# Fitting an antibody Fv to a helical face of an ABM domain

The surface this antibody Fv covers is built from helices, with alanines and leucines lying among acidic and basic side chains. It belongs to an ABM domain-containing protein from Pseudomonadota. All structures and binding effects described here come from computation, and only experiments could confirm them.

Target sequence: MIAVLFELEPLPGKADAYFETAAALRPLLDGVDGFLSIERFESLTTPGKYLSLSFWRNEAAVQAWRNLPPHRSAQARGRNDLFRDYRLCVAEVVRDYGLTHRTSAPDDSRETHG

Starting Fv: VH: EVQLVESGGGLVQPGGSLRLSCAASGFDIRYYLIHWVRQAPGKGLEWVGWILSLLGLTDYADSVKGRFTISADTSKNTAYLQMNSLRAEDTAVYYCARISPRSTYWGQGTLVTVSS VL: DIQMTQSPSSLSASVGDRVTITCRASQDVGILLAWYQQKPGKAPKLLIYSADSLESGVPSRFSGSGSGTDFTLTISSLQPEDFATYYCQQLDLLPYTFGQGTKVEIK

Backbone model:
Amino acid sequence: MIAVLFELEPLPGKADAYFETAAALRPLLDGVDGFLSIERFESLTTPGKYLSLSFWRNEAAVQAWRNLPPHRSAQARGRNDLFRDYRLCVAEVVRDYGLTHRTSAPDDSRETHG
Amino acid sequence: EVQLVESGGGLVQPGGSLRLSCAASGFDIRYYLIHWVRQAPGKGLEWVGWILSLLGLTDYADSVKGRFTISADTSKNTAYLQMNSLRAEDTAVYYCARISPRSTYWGQGTLVTVSS
Amino acid sequence: DIQMTQSPSSLSASVGDRVTITCRASQDVGILLAWYQQKPGKAPKLLIYSADSLESGVPSRFSGSGSGTDFTLTISSLQPEDFATYYCQQLDLLPYTFGQGTKVEIK
């Protein structure tokens, strides 16, 4: 399972443009085989800085989303017009559990994804 | 200052056509969803459709799909609602709006009356 | 589409009354819910965004609460200018659908 961590700082007055673009892309994102979930967070210490956290079955699914033409167009314009700064981190999930859901076998996933 | 101004409303016969305009200022419409929302006399708010010009994406309520088309001219910073095959139930005040989780901007509305 | 159901459809109240309006979403929308006030002949005016955040310039007698599927707008002490129609709107998934409205009338 892959986590994608997209940290972003919109230019002043541009946060809404980012969120509205994300909203319009959501039906396309929901159609990507291997997309699992997405949620967005605002930084407590840096108001106006956001994190987009998404989970994916594998890196191939992430690549399919990255290459989708409307998403590629949105990323290019985001870089040029919407963001003061951003950071993208793609990570392999080692463990995944919560208060009630107790999944704990990350090693088998690494062998299958290679 | 963000502003939206609708125009083009009026009286039209059933089966007729009308084009509404939504002139925006204070922001570039390319990057924002522009919504059309209508309100029939004495009734509630009904979503009609939206456009995101940046990506060429639109969507419509089932009640208007196939009859209404939303477009934009980004050089004029203006969105349009083309209404064809108009029916009496399309009689309403039509608003354009920019709607996001933390802020909204509405135009003043333009009245469309469909009657013979 | 996410269905939004408001209750009640209308109510009668006196100045000074506490008024409560509810809104239910057909699926979990998190906190992505707005409340509007609309007076005749005017565009809707935003009161509450993100379920419980008061819009700038809106009196503190208005408050919102809830998350997920169940939301409430409360007017703690009704004023003469509060007689209007109120709408909820979900902003989780397009299209951003509205509740059917609640008309607050003078008793």
């Amino acid at each position: 399972m892959i986590a994608v961590l997209f940290e972003l700082e919109p230019l002043p007055g541009k946060a809404d443009a980012y969120f509205e673009t994300a909203a319009a892309l959501r039906p396309l994102l929901d159609g990507v085989d291997g997309f699992l979930s997405i949620e967005r967070f605002e930084s407590l210490t840096t108001p106006g800085k956001y994190l987009s956290l998404s989970f994916w079955r594998n890196e191939a699914a992430v690549q399919a989303w990255r290459n989708l033409p409307p998403h590629r167009s949105a990323q290019a314009r985001g870089r040029n017009d919407l963001f003061r700064d951003y950071r993208l981190c793609v990570a392999e999930v080692v463990r995944d559990y919560g208060l009630t859901h107790r999944t704990s076998a990350p090693d088998d996933s690494r062998e299958t994804h290679g | 200052e963000v502003q939206l101004v609708e125009s083009g409303g009026g009286l039209v016969q059933p089966g007729g056509s009308l084009r509404l305009s939504c002139a925006a200022s204070g922001f570039d419409i390319r990057y924002y969803l522009i919504h059309w929302v209508r309100q029939a006399p004495g009734k509630g708010l009904e979503w009609v459709g939206w456009i995101l010009s940046l990506l060429g994406l639109t969507d419509y309520a089932d009640s208007v799909k196939g009859r209404f088309t939303i477009s934009a001219d980004t050089s004029k910073n203006t969105a349009y609602l083309q209404m064809n095959s108009l029916r009496a139930e399309d009689t309403a005040v039509y608003y354009c709006a920019r709607i996001s989780p933390r802020s909204t901007y509405w135009g003043q509305g333009t009245l469309v009356t469909v009657s013979s | 589409d996410i269905q939004m159901t408001q209750s009640p459809s209308s109510l009668s109240a006196s100045v000074g009354d506490r008024v409560t309006i509810t809104c239910r979403a057909s699926q979990d929308v998190g906190i992505l819910l707005a409340w509007y006030q609309q007076k005749p002949g005017k565009a809707p005016k935003l009161l509450i965004y993100s379920a419980d955040s008061l819009e700038s310039g809106v009196p503190s007698r208005f408050s919102g609460s809830g998350s997920g599927t169940d939301f409430t707008l409360t007017i703690s002490s009704l004023q003469p200018e509060d007689f209007a129609t109120y709408y909820c709107q979900q902003l989780d998934l397009l299209p951003y659908t509205f509740g059917q409205g609640t008309k607050v009338e003078i008793k």

Binder residues carry the prefix H: for the heavy chain or L: for the light chain, while target residues have none. Numbering runs sequentially along each chain, without an antibody numbering scheme. Each step makes one or more replacements in the parent, the best design so far, and is compared with it.

## Step 1. H:L33I

H:L33, in CDR-H1, rests against E20 and forms a backbone hydrogen bond to it. With isoleucine here, the modelled interface improves, and the variant becomes the parent.

H:I33 keeps both interactions and also reaches A24. Moving the side-chain branch closer to the backbone probably fits the space beside this alanine better, at no cost to the hydrogen bond.

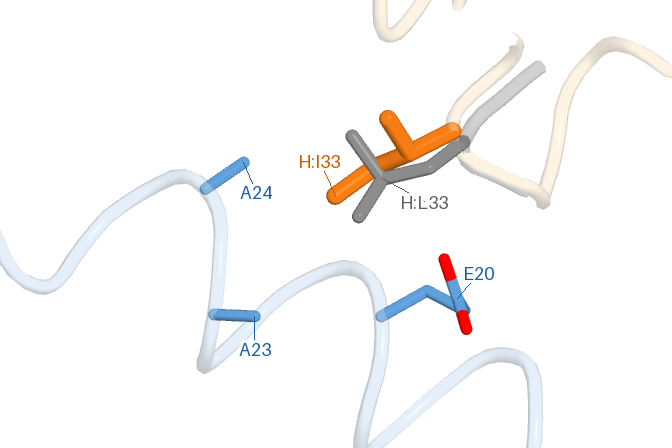
H:L33I beside E20, A23 and A24, with the old side chain in gray, the new one in orange and target residues in blue. Throughout, dashed lines are the polar contacts of just the one model drawn; only those that persist from model to model count as bonds in the text.

## Step 2. H:L54I, L:L93F and L:Y96H

H:L54 in CDR-H2 lies against R77. In CDR-L3, L:L93 touches R26 and L:Y96 only grazes A23. The triple variant underperforms in silico and is set aside.

H:I54 and L:F93 retain their arginine partners, but L:H96 has no stable contact, and H:I33 loses A24. That lost packing may contribute, although it cannot be traced to any one replacement.

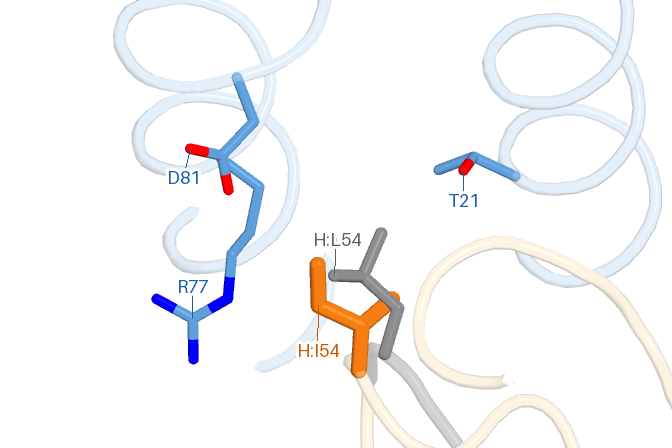
H:L54I with target residues T21, R77 and D81.

## Step 3. H:T58S

H:T58 belongs to CDR-H2 but has no lasting contact with the target. Serine leaves the ranking essentially unchanged, so the parent stays.

H:S58 makes no steady contact either. Removing a methyl group outside the interface apparently matters little.

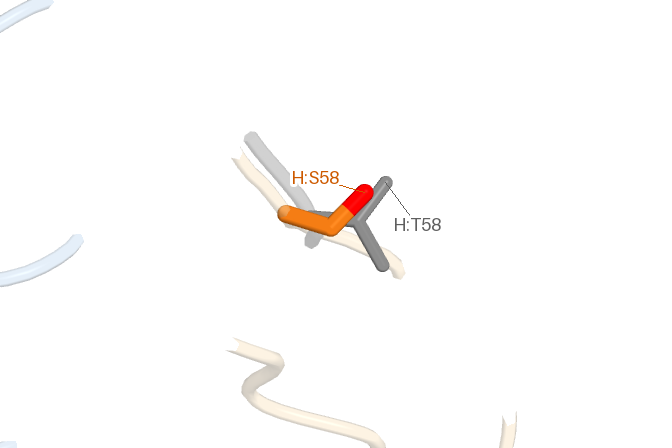
H:T58S, with no target residue near enough to be drawn.

## Step 4. H:L52S, H:L55N and H:S103Y

Two CDR-H2 leucines change together: H:L52, which touches A24, and H:L55, which meets L25, S73 and A74. H:S103 in CDR-H3 has no regular partner. Predicted affinity falls sharply, and the variant is discarded.

The complex cannot be modelled reliably, so there are no new contacts to inspect. Putting polar side chains against a largely nonpolar patch is a plausible cause, but the added tyrosine could also contribute.

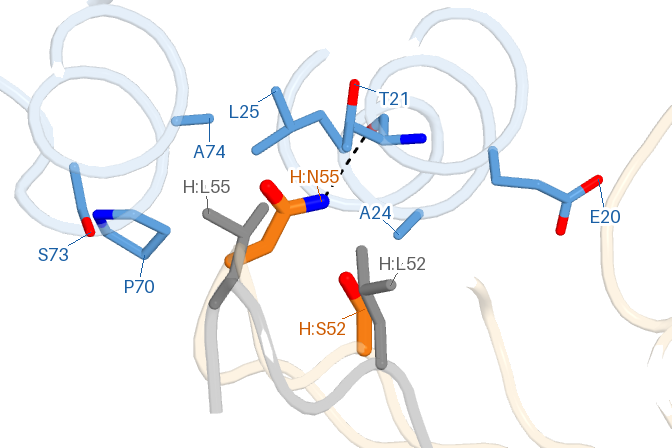
H:L55N and H:L52S near T21, A24, L25, S73 and A74.

## Step 5. L:L93K

The leucine at L:93, which leans on R26, becomes lysine. The variant ranks about level with the parent and is not adopted.

L:K93 puts a positive charge near the arginine, which is normally unfavorable. Elsewhere, H:L52 gains contact with T21 and H:R98 forms a salt bridge with D16, while H:L57 loses P70. These shifts may offset one another, or the flexible lysine may simply be easy to accommodate.

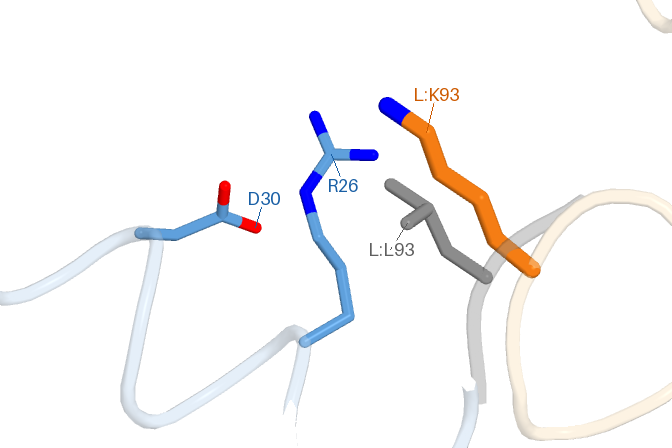
L:L93K beside R26 and D30.

## Step 6. L:L94Y

L:L94 in CDR-L3 sits against A23. The tyrosine variant is expected to be a much weaker binder, and leucine is retained.

No trustworthy binding orientation emerges. Since this is a single replacement, the loss belongs to this position. An alanine lets a partner approach the helix closely, and there may be no room here for a long, rigid ring.

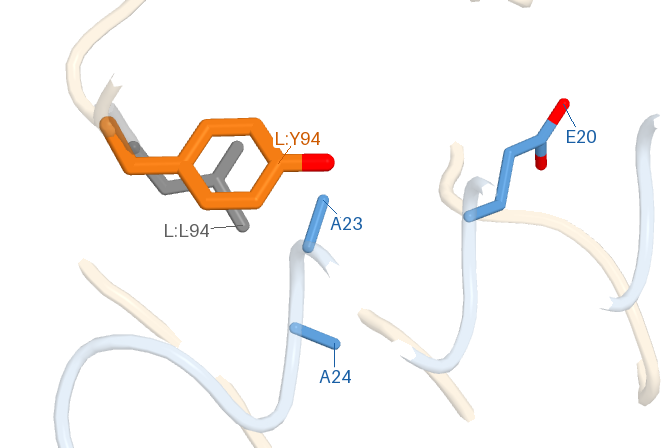
L:L94Y with E20, A23 and A24.

## Step 7. H:Y32D, H:L54A and H:L55I

H:Y32 in CDR-H1 stretches across D16, A17 and E20. H:L54 contacts R77, and H:L55 covers L25, S73 and A74. Together, the replacements rank far lower than the parent and are dropped.

The position of the Fv on the target becomes uncertain. Aspartate would bring negative charge next to two acidic residues, and alanine would remove most of the side chain that meets R77. Either could be costly, and the effect of H:L55I cannot be separated from theirs.

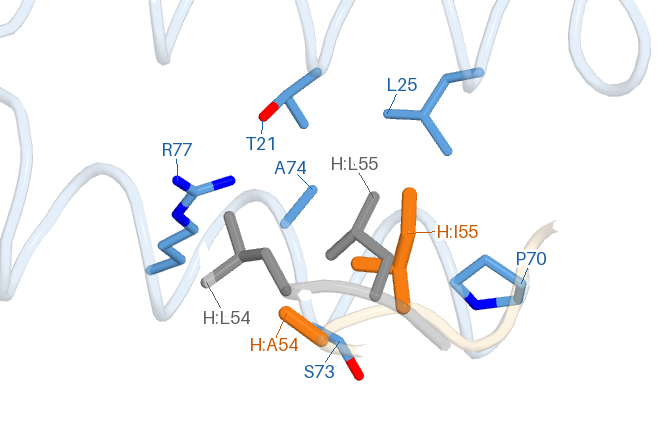
H:L55I and H:L54A near T21, L25, A74 and R77.

## Step 8. L:Y96L

L:Y96 makes only marginal contact with A23. When it becomes leucine, the modelled interface deteriorates severely, so the tyrosine stays.

L:L96 has no persistent target contact. H:L57 loses P70, while H:R98 gains a salt bridge to D16 and H:S100 touches and hydrogen-bonds to the same aspartate. These changes do not explain so large a loss. The tyrosine may support neighboring loops or the pairing of the two chains, a role that would also fit the histidine result in step 2.

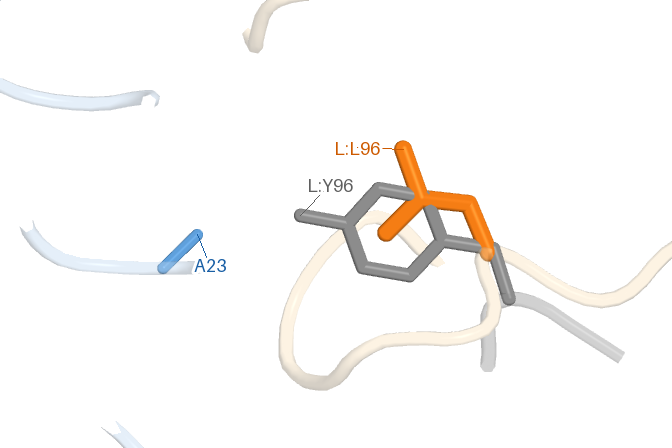
L:Y96L beside A23.

## Step 9. H:Y32I, H:L54K and L:L93E

The side chains replaced here contact D16, A17 and E20 (H:Y32), R77 (H:L54) and R26 (L:L93). The combination underperforms by a wide margin in silico, and the parent stands.

The prediction gives no dependable arrangement of the complex. Isoleucine may cover less of the helix than tyrosine, and lysine may be repelled by R77. Glutamate could in principle pair with R26, but its individual effect is unknown.

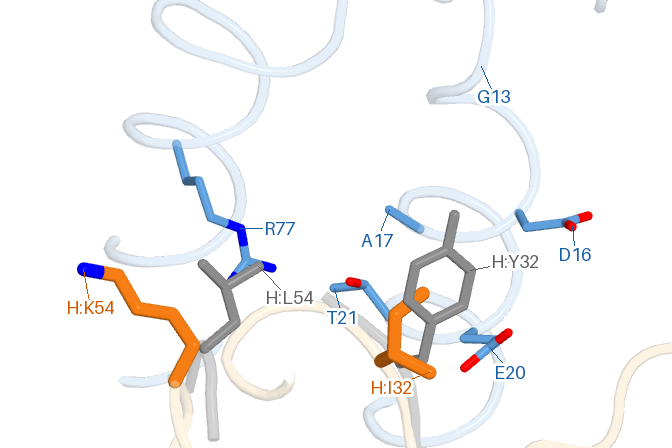
H:Y32I and H:L54K near D16, A17, E20 and R77.

## Step 10. H:Y31F, L:L93V and L:L94V

H:Y31 in CDR-H1 hydrogen-bonds to D81 and lies against both D81 and L82. L:L93 and L:L94 touch R26 and A23, respectively. Predicted affinity falls, and none of the replacements is kept.

H:F31 still touches D81 but, lacking a hydroxyl, loses the hydrogen bond, and its L82 contact goes too. L:V93 no longer reaches R26, and L:V94 trades A23 for P27. The decline may be shared among these smaller side chains.

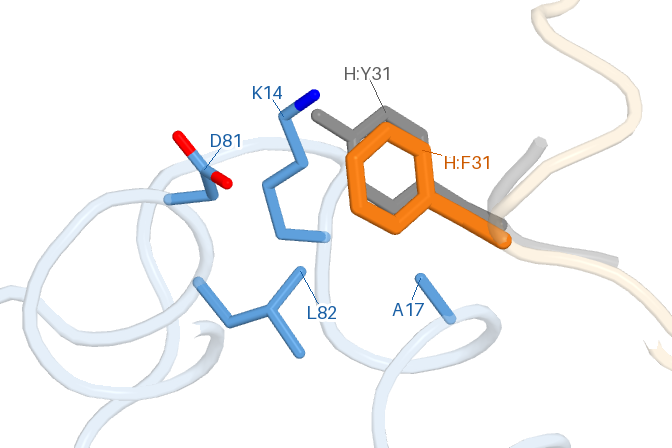
H:Y31F with K14, A17, D81 and L82.

## Step 11. H:L54F

H:L54, whose only partner is R77, becomes phenylalanine. This variant outperforms the parent in silico and takes its place.

H:F54 contacts T21 and A74 as well as R77. A broad aromatic face suits an arginine neighbor and probably fills space that leucine leaves open. Beyond this position, H:Y31 gains R77, H:L55 gains P70, and H:R98 forms a salt bridge with D16. That bridge also appears in steps 5 and 8, so it is no sure sign of a gain.

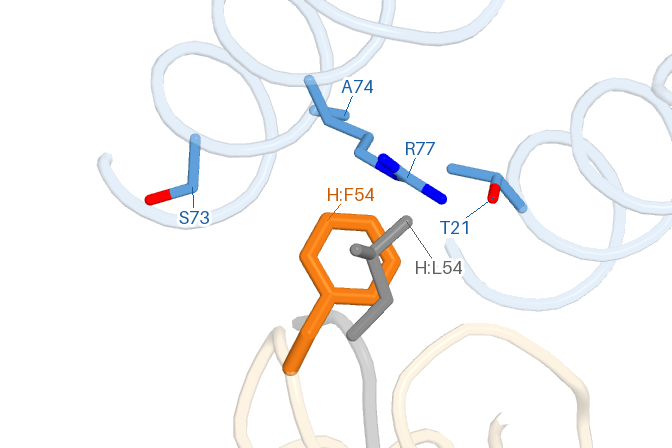
H:L54F among T21, S73, A74 and R77.

## Step 12. H:Y32W, H:L52G and L:L93E

In the parent, H:Y32 lies along D16, A17 and E20, H:L52 meets A24, and L:L93 meets R26. The variant ranks much lower and is rejected.

Its placement on the target is too uncertain to assign contacts. Tryptophan may crowd the helix, while glycine removes the side chain over A24 and may loosen CDR-H2. All three positions have appeared in earlier heavy losses, but none is isolated as the cause.

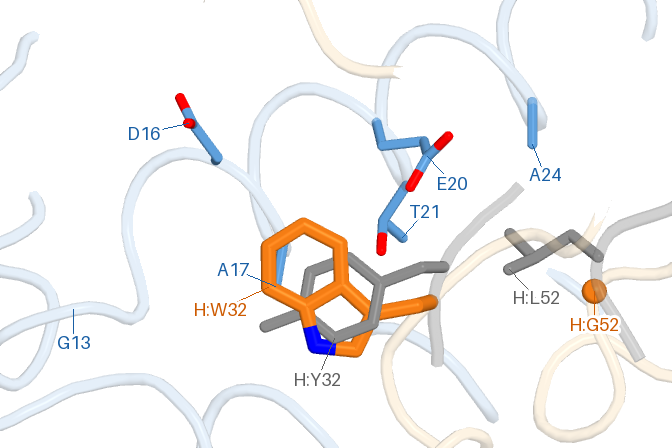
H:Y32W and H:L52G near D16, A17, E20 and A24.

## Step 13. L:L91V

L:L91 in CDR-L3 does not consistently touch the target. With valine, predicted affinity holds about steady, and the parent is unchanged.

L:V91 also stays clear of the target. The position seems to tolerate a slightly smaller hydrophobic residue.

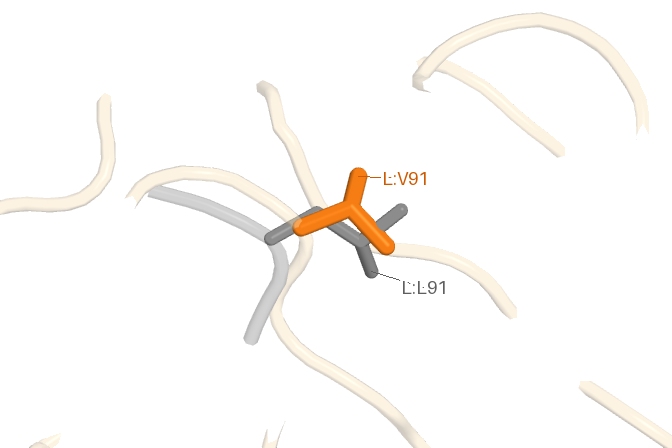
L:L91V, with no target residue close enough to show.

## Step 14. H:L55V

H:L55 now contacts L25, P70, S73 and A74. The valine variant is expected to be a weaker binder and is not carried forward.

H:V55 retains only A74. H:Y31 gains contact with D81 and L82, including a hydrogen bond to D81, but this evidently fails to compensate. With one carbon fewer, valine is probably too short to reach L25 and span the patch.

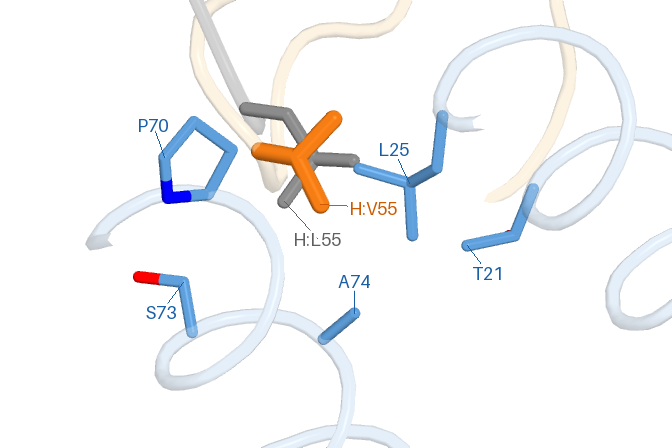
H:L55V with T21, L25, P70, S73 and A74.

## Step 15. H:R30E, H:L55I and H:S100N

H:R30 in CDR-H1 has no stable partner, H:L55 meets L25, P70, S73 and A74, and H:S100 in CDR-H3 touches E20. The modelled interface improves, and all three replacements are kept.

H:E30 forms a salt bridge with R77, supplying a complementary charge where the parent has a like one. H:I55 contacts T21, L25 and A74, and H:N100 stays against E20. H:F54 gives up A74 but gains L82 and a backbone hydrogen bond to R77. H:Y31 moves off R77 and takes over the A17 contact from H:Y32.

The salt bridge is an attractive explanation, though no variant isolates it. Isoleucine is branched like valine yet reaches L25, suggesting that size matters more than branching at H:55. It also seems unlikely to be the sole cause of the loss in step 7.

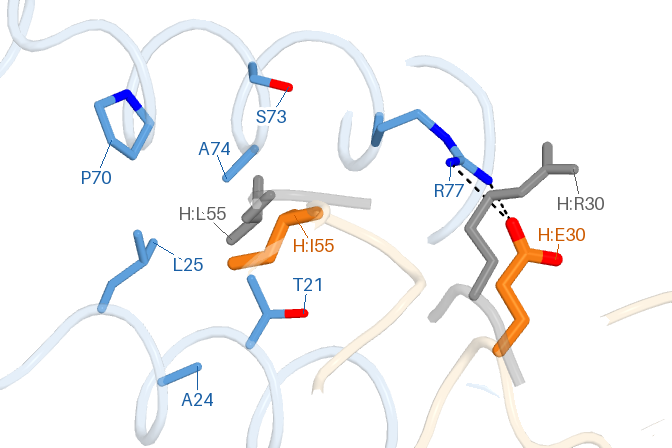
H:L55I and H:R30E near T21, L25, A74 and R77.

## The resulting design

The best design carries H:R30E, H:L33I, H:L54F, H:L55I and H:S100N, with the light chain unchanged. It ranks far higher than the starting Fv, and its interface is predicted with confidence.

Final Fv: VH: EVQLVESGGGLVQPGGSLRLSCAASGFDIEYYIIHWVRQAPGKGLEWVGWILSFIGLTDYADSVKGRFTISADTSKNTAYLQMNSLRAEDTAVYYCARINPRSTYWGQGTLVTVSS VL: DIQMTQSPSSLSASVGDRVTITCRASQDVGILLAWYQQKPGKAPKLLIYSADSLESGVPSRFSGSGSGTDFTLTISSLQPEDFATYYCQQLDLLPYTFGQGTKVEIK

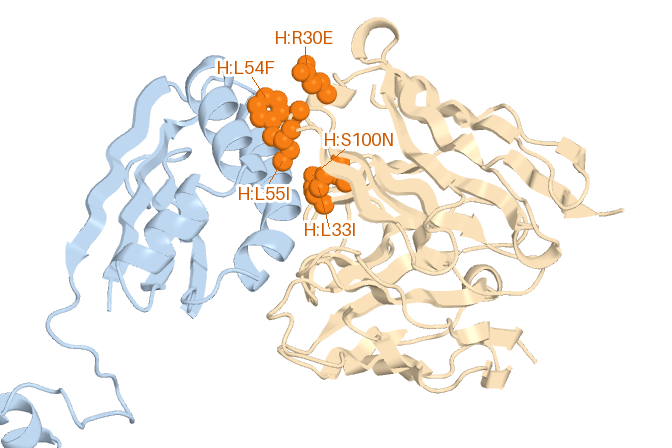
The whole final complex, with the target in pale blue, the binder in pale orange and the side chains that differ from the start as orange spheres.

## What this target asks of a binder

The predictions favor a hydrophobic center, supplied mainly by the heavy chain, over T21, A24, L25 and A74. Isoleucine suits H:33, and H:55 calls for leucine or isoleucine, with H:W50, H:L52 and H:L57 gathered around A24. Near R77, they favor phenylalanine at H:54 and, less certainly, an acidic residue at H:30.

Tyrosines suit the charged border, where in the final model H:Y31 hydrogen-bonds to K14 and H:Y32 to D16. In the light chain, the predictions favor leucine at L:94 against A23 and tyrosine at L:96, despite its marginal target contact. Conservative changes at H:58 and L:91 make little difference, as does lysine at L:93.

The clearest replacements to avoid are tyrosine at L:94, leucine at L:96 and valine at H:55. Combinations that replace H:Y32, or put small or polar residues at H:52, H:54 or H:55, also fare poorly in the models, although the share of each replacement remains unresolved.